The site considered here, on an Imm8 family immunity protein from Clostridium, posed a mixed chemical problem. Several acidic side chains lay among aromatic rings and beside a loop of small residues, so a binder had to accommodate charge, nonpolar surface and exposed backbone within one footprint.

The target sequence was: MMIKTFVKMMEEWGEDVDDFYVSYEVGIGPSEIKGAFEAFYLDIISPKRLERVLLNGGIIIPRGYMITSDFNVKEIENQINKIIKRCETKDLDDTYHNISKFLRWEEDSI

The starting binder, a nanobody of 114 residues, was: QVQLVESGGGLVQAEGSLRLSCLVSGDVSFGAAMGWYRQAPGKQREFVARISIGGSLIYADSVRGRFTISKDNSKKTLYLQMGSLQPEDTAVYYCRLNWERSYWGQGTQVTVSS

The predicted pose of the binder on its target:
Amino acid sequence: MMIKTFVKMMEEWGEDVDDFYVSYEVGIGPSEIKGAFEAFYLDIISPKRLERVLLNGGIIIPRGYMITSDFNVKEIENQINKIIKRCETKDLDDTYHNISKFLRWEEDSI
Amino acid sequence: QVQLVESGGGLVQAEGSLRLSCLVSGDVSFGAAMGWYRQAPGKQREFVARISIGGSLIYADSVRGRFTISKDNSKKTLYLQMGSLQPEDTAVYYCRLNWERSYWGQGTQVTVSS
């Protein structure tokens, strides 16, 4: 299992470098099938931006979020690779269900 | 180059049936994940049904039991059999394929009248 694609879907930046909200589509699939992937969705949000999102009140359950003060694509990719390694099993669909606990799987449109 | 062409949409009365087809052209493996999405006017695009890389069939709750996804590898075609159609199923239906990148069709209109 490996990252096949890593596509920025949206980005919003404030005036400060630590004010951001960036969304990715991450393609994850078996190494044996070169082009094949399942799509997962990931939001990278800074604490400054998250605070403004929360001003409307309520509770956020942050599945598919990485919260960080420093936007670093290398570290984000490293975390995705750790998730993949932690979740990998002998069965492809079991692996994808395990990954879906951390990233939003394509079928999960909530 | 990969292209997806949807067909089989149209106008149908409530409780009716339609079968959508998505013809895949280009050099793509049939191990690719494939699926259907829909978008009603003024709404966000939503998931309908999918065949995973592992071959599992996955359905949105709103269509489970009424819709059946399938594919025919020899014809390079993905299908969506839609039964017990309701006005709420009215939307443009899109085919999606995940192979090296995500590919989308242009859509086919499904309209369910009362």

Residues were numbered sequentially along each chain, without an antibody numbering scheme. Every structure and outcome described here was computed, and none was measured. Each design applied one or more swaps to the template, the best binder up to that point, and was compared with it.

At the outset, the binder's R50 formed a salt bridge with target E38, and its R96 formed salt bridges with target E25 and E106. CDR2 reached the target's helical D93, while CDR3 lay along the target's loop from I33 to A36 and the adjoining F37.

Design 1 made the CDR2 swaps S52T+I58F. The binder's S52 had hydrogen-bonded to target D93, and its I58 had rested against target E107. The modelled interaction stayed about the same, and the template was kept. T52 preserved the hydrogen bond and touched target W105, while F58 spread over target H97, W105 and E107. The extra contact brought no evident benefit.

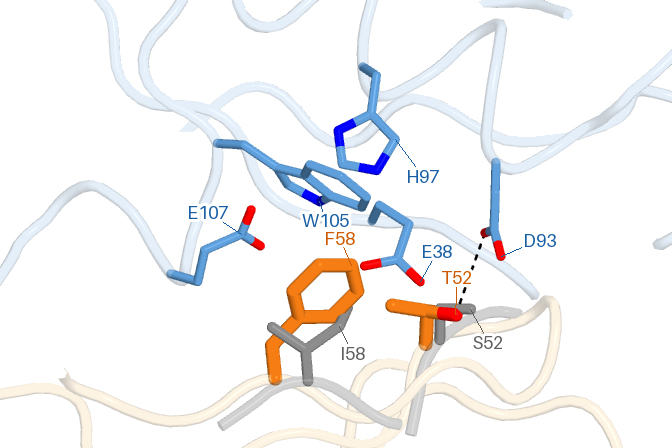
S52T+I58F is shown with target E38, D93, H97, W105 and E107, with old side chains in gray, new ones in orange and target residues in blue. These views use one predicted model apiece and draw its polar contacts as dashes; some don't hold up in repeat predictions, and the text doesn't count them.

Design 2 carried I58T alone, replacing the isoleucine beside target E107. The calculation showed no real preference, so the starting binder remained the template. T58 stayed against E107 and added a hydrogen bond to it. Such a bond competes with water, which may explain why a polar residue here did no better than a nonpolar one.

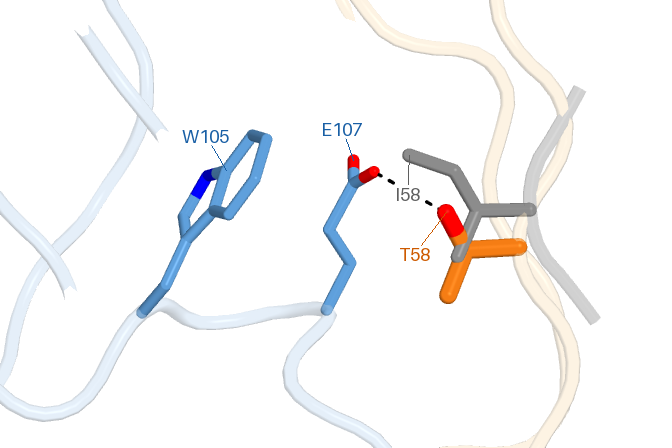
I58T is shown with target W105 and E107.

Design 3 combined R50D+I53S in CDR2. Besides its salt bridge with target E38, the binder's R50 had contacted target W105 and E106. Its I53 had nestled among target P30, A36, F37 and E38, with a backbone hydrogen bond to E38. The design was expected to be a much weaker binder and was discarded. No reliable bound arrangement emerged, so new contacts could not be assigned. Aspartate presumably faced repulsion from the glutamates, and serine offered little to the nonpolar patch, but the two effects could not be separated.

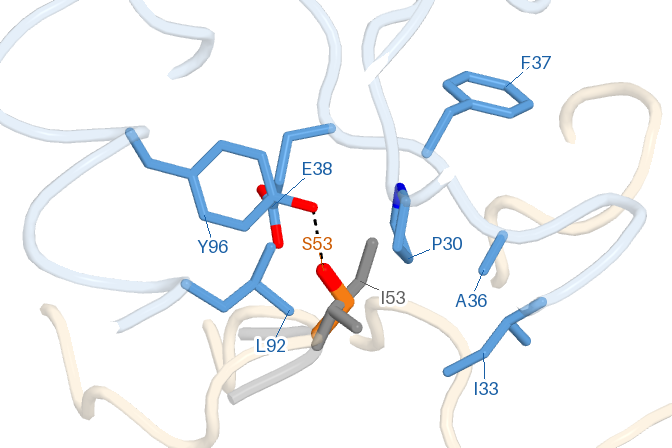
The I53S swap is shown with target P30, I33, A36, F37, E38, L92 and Y96.

Design 4 introduced S102F in CDR3, where the serine had hydrogen-bonded to target E25. The modelled interaction got stronger, and this design became the template. F102 lay across the target's strand residues E25, F37 and A39, and the binder's N98 gained a hydrogen bond to the backbone of target F37. Covering this partly nonpolar surface apparently outweighed the loss of both the serine's hydrogen bond and the salt bridge from binder R96 to E25.

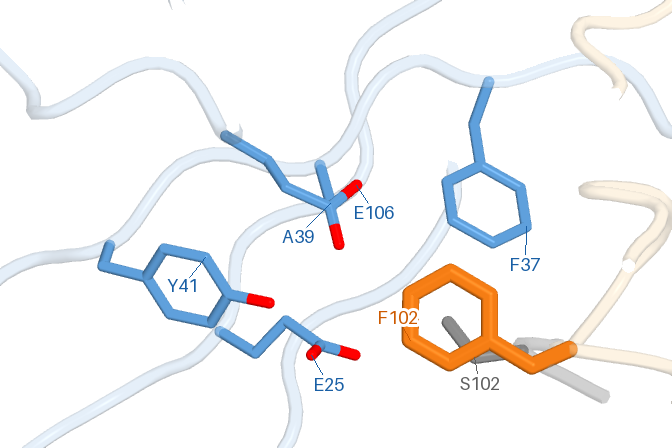
S102F is shown with target E25, F37, A39, Y41 and E106.

Design 5 made the CDR3 swap R101Q at a residue that had only grazed target F37. Predicted binding was essentially unchanged, and the swap was not adopted. Q101 was equally marginal to the interface, suggesting that the positive charge at this position contributed little despite the acidic target.

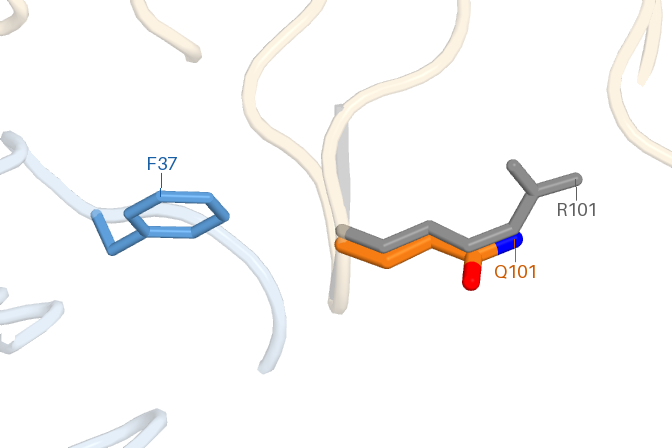
R101Q is shown with target F37.

Design 6 paired S56K+W99Y. In CDR2, S56 had hydrogen-bonded to target D93 through both side chain and backbone, and in CDR3, W99 had covered target I33, G35 and A36. The calculation disfavored the pair, and the template stood. K56 touched D93 without forming a salt bridge and hydrogen-bonded to target H97 instead. Y99 contacted target K34 and G35 and hydrogen-bonded to the K34 backbone. Losing the serine's bonds to D93 was a plausible cost, although neither swap was isolated.

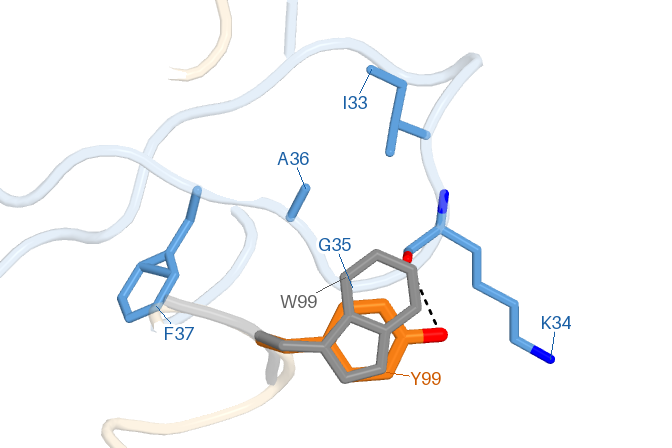
The W99Y swap is shown with target I33, K34, G35, A36 and F37.

Design 7 carried S52R+W99Y, replacing the serine at position 52 that hydrogen-bonded to target D93 and the tryptophan over the target's loop. It was expected to be a stronger binder, and both swaps entered the template. R52 lay against target W105 and formed salt bridges with both D93 and E107. Y99 rested on target G35, and the binder's framework F47 picked up target I110. Arginine's long, flat-ended cation seemed well matched to two acids flanking an aromatic ring. Since W99Y also appeared in the disfavored design 6, R52 was the likelier source of the gain, though it was not tested alone.

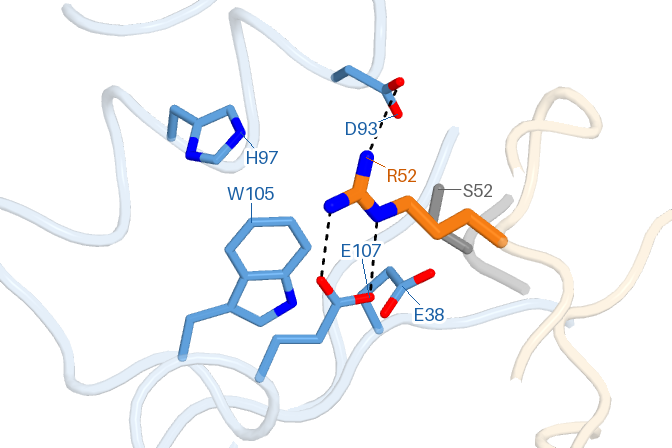
The S52R swap is shown with target E38, D93, H97, W105 and E107.

Design 8 made I53G+F102V. The binder's I53 had contacted target P30, A36 and F37 and bonded through its backbone to E38, while its F102 had covered target E25, F37 and A39. The modelled interaction got far weaker, and the template was retained. G53 merely brushed E38, and V102 reached only F37. Nonpolar coverage shrank at two places at once, which probably cost more than the binder's R96 and N98 recovered through new hydrogen bonds to target Y41 and E106.

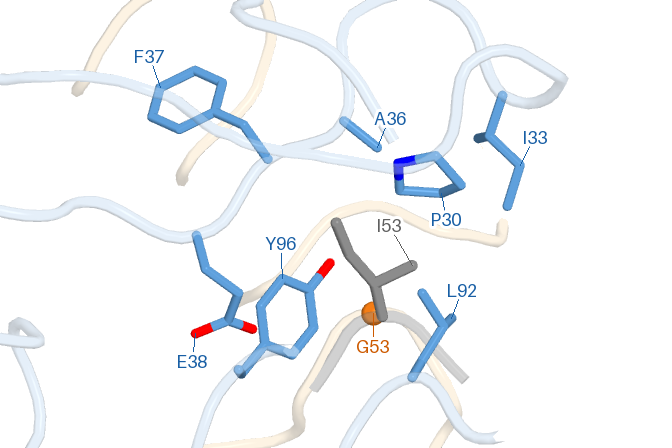
The I53G swap is shown with target P30, I33, A36, F37, E38, L92 and Y96.

Design 9 tested Y99K, replacing the CDR3 ring that sat on target G35. It was strongly disfavored by the calculation and set aside. The complex could not be placed with confidence, leaving no contacts to interpret. A flexible lysine may have been a poor substitute for a flat ring over glycine, and its charge may have been unwelcome near target K34.

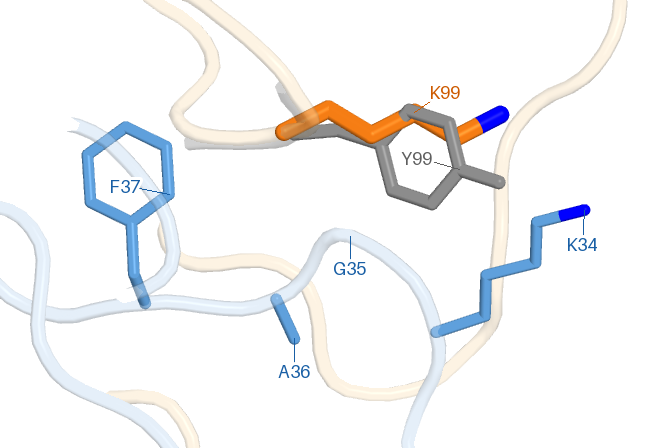
Y99K is shown with target K34, G35, A36 and F37.

Design 10 combined E100Y+F102A in CDR3. E100 had shared a backbone-to-backbone hydrogen bond with target G35, and F102 had lain on target E25, F37 and A39. A weaker binder was expected, so neither swap was kept. Y100 preserved the backbone bond and added contact with target K34 and G35, but A102 scarcely reached E25 or F37. The salt bridge from binder R96 to E25 returned. The missing phenyl ring was the likelier liability, in keeping with design 4.

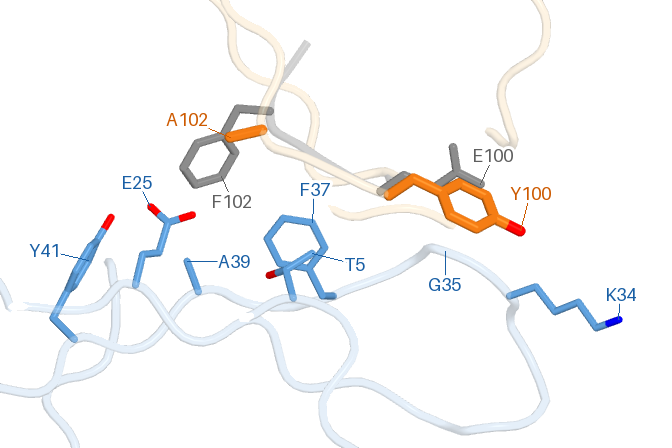
E100Y+F102A is shown with target T5, E25, K34, G35, F37, A39 and Y41.

Design 11 introduced G54A+N98L. G54 in CDR2 had been at the edge of contact with target L92, and N98 in CDR3 had both leaned on target F37 and hydrogen-bonded to its backbone. The modelled interaction weakened greatly, and the template was unchanged. A54 met L92, and L98 still touched F37 but could not supply the hydrogen bond. Bonds from binder I53 to target E38 and from binder Y37 to target E106 also disappeared. An unsatisfied backbone group or a CDR2 disturbed by the loss of glycine could each have been responsible.

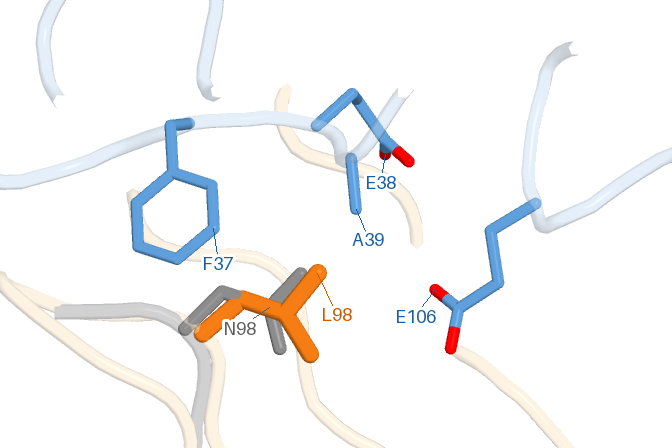
The N98L swap is shown with target F37, E38, A39 and E106.

Design 12 made A33G+R101N. The binder's A33 in CDR1 had lightly touched target F37 and E38, and its R101 had grazed F37. This design was expected to bind more weakly and was dropped. G33 made no persistent target contact, N101 remained peripheral, and the hydrogen bonds from binder I53 and Y37 were again lost. The swapped residues' own contacts explained little, but glycine may have loosened CDR1 and its neighbors.

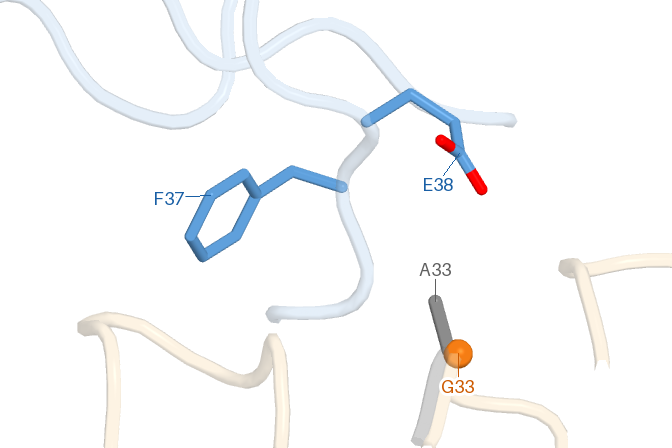
The A33G swap is shown with target F37 and E38.

Design 13 carried F102W alone, enlarging the ring that covered target E25, F37 and A39. The calculation disfavored it, and phenylalanine stayed. W102 kept F37 and A39 but traded E25 for target E106. Given that serine had also been inferior, the position seemed to call for a ring of a particular size rather than simply more bulk.

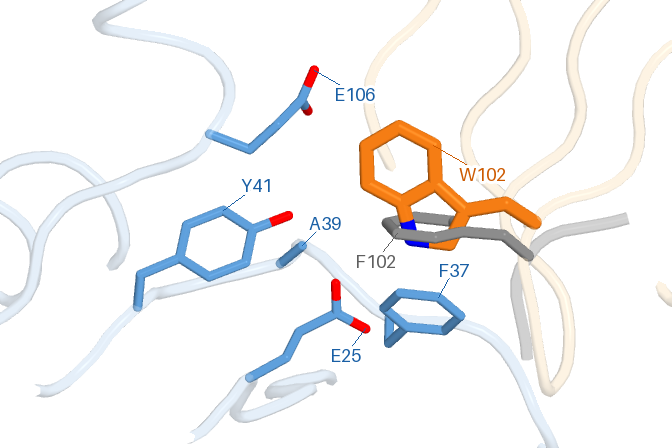
F102W is shown with target E25, F37, A39, Y41 and E106.

Design 14 tested Y99G, removing the side chain that rested on target G35. The modelled interaction got weaker, and the template held. G99 only skimmed target G35, A36 and F37, and the binder's neighboring E100 lost its backbone hydrogen bond to G35. Together with the lysine result, this suggested that an aromatic residue here helped seat CDR3 against the loop.

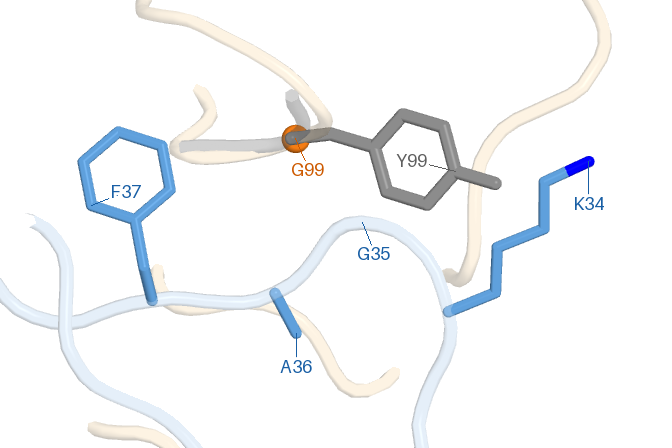
Y99G is shown with target K34, G35, A36 and F37.

Design 15 paired R52S+I58Y. The binder's R52 had bridged target D93 and E107 while lying on W105, and its I58 had earlier been modelled against E107. The pair was disfavored by the calculation and not carried forward. S52 offered only a hydrogen bond to D93, and Y58 contacted W105 and E107. Because earlier swaps at position 58 had mattered little, the lost salt bridges were the more probable cause.

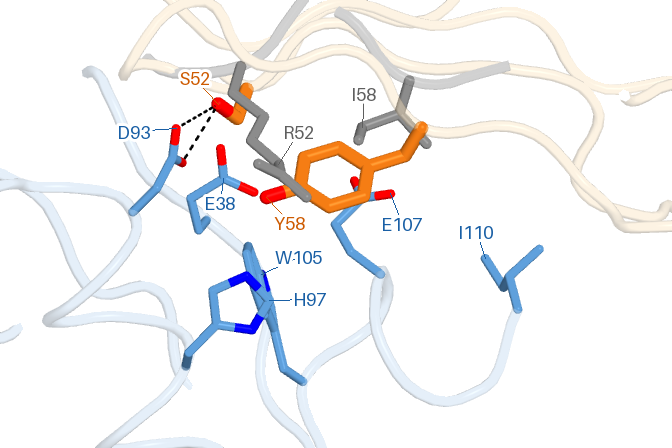
R52S+I58Y is shown with target E38, D93, H97, W105, E107 and I110.

Design 16 made A33P+R101Q, at two binder positions that had only slight contact with target F37 and, for A33, with E38. It was expected to be a stronger binder, and both swaps were adopted. P33 settled against target A36 and the binder's I53 regained side-chain contact with E38, although binder Y37 lost its hydrogen bond to E106. Q101 remained peripheral. As R101Q alone had been neutral on an earlier template, proline probably supplied the gain, perhaps by stiffening CDR1 as well as adding nonpolar contact.

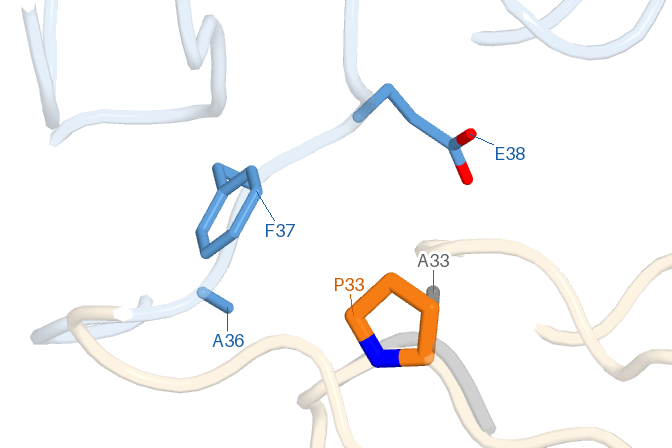
The A33P swap is shown with target A36, F37 and E38.

Design 16 was the best overall and differed from the start by A33P+S52R+W99Y+R101Q+S102F. Its interface was predicted with confidence, and it was expected to be a far stronger binder than the starting nanobody.

Its sequence was: QVQLVESGGGLVQAEGSLRLSCLVSGDVSFGAPMGWYRQAPGKQREFVARIRIGGSLIYADSVRGRFTISKDNSKKTLYLQMGSLQPEDTAVYYCRLNYEQFYWGQGTQVTVSS

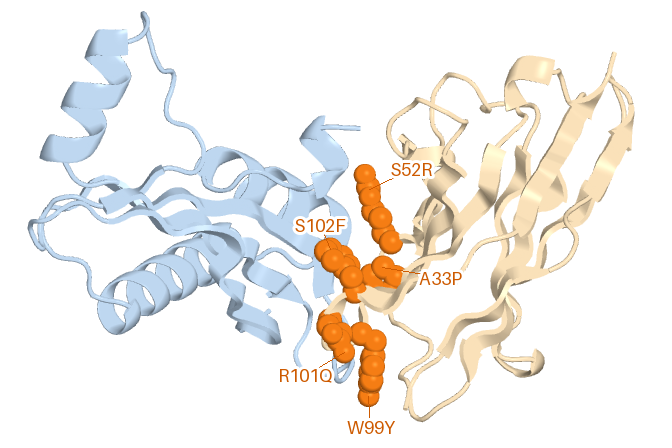
The whole final complex is shown with the target in pale blue, the binder in pale orange and the side chains that differed from the start as orange spheres.

Taken together, the predictions favored arginines facing the target's acids: binder R50 at E38 and E107, R52 between D93 and E107 over W105, and R96 at E106. They favored close-fitting nonpolar residues around target A36 and F37, namely proline at binder position 33, isoleucine at 53 and phenylalanine at 102, with an aromatic ring at 99 over target G35. The preferred designs also kept hydrogen bonds from binder S56 to target D93, and from binder I53, N98 and E100 to the target's stretch from G35 to E38. Binder positions 58 and 101 appeared comparatively tolerant.

The calculations argued most directly against lysine or glycine at binder position 99 and against serine or tryptophan at 102. From paired swaps, and so with less certainty, they also argued against an acid at 50, serine at 52, a small residue at 53, lysine at 56, glycine at 33, and replacing G54 and N98 with alanine and leucine.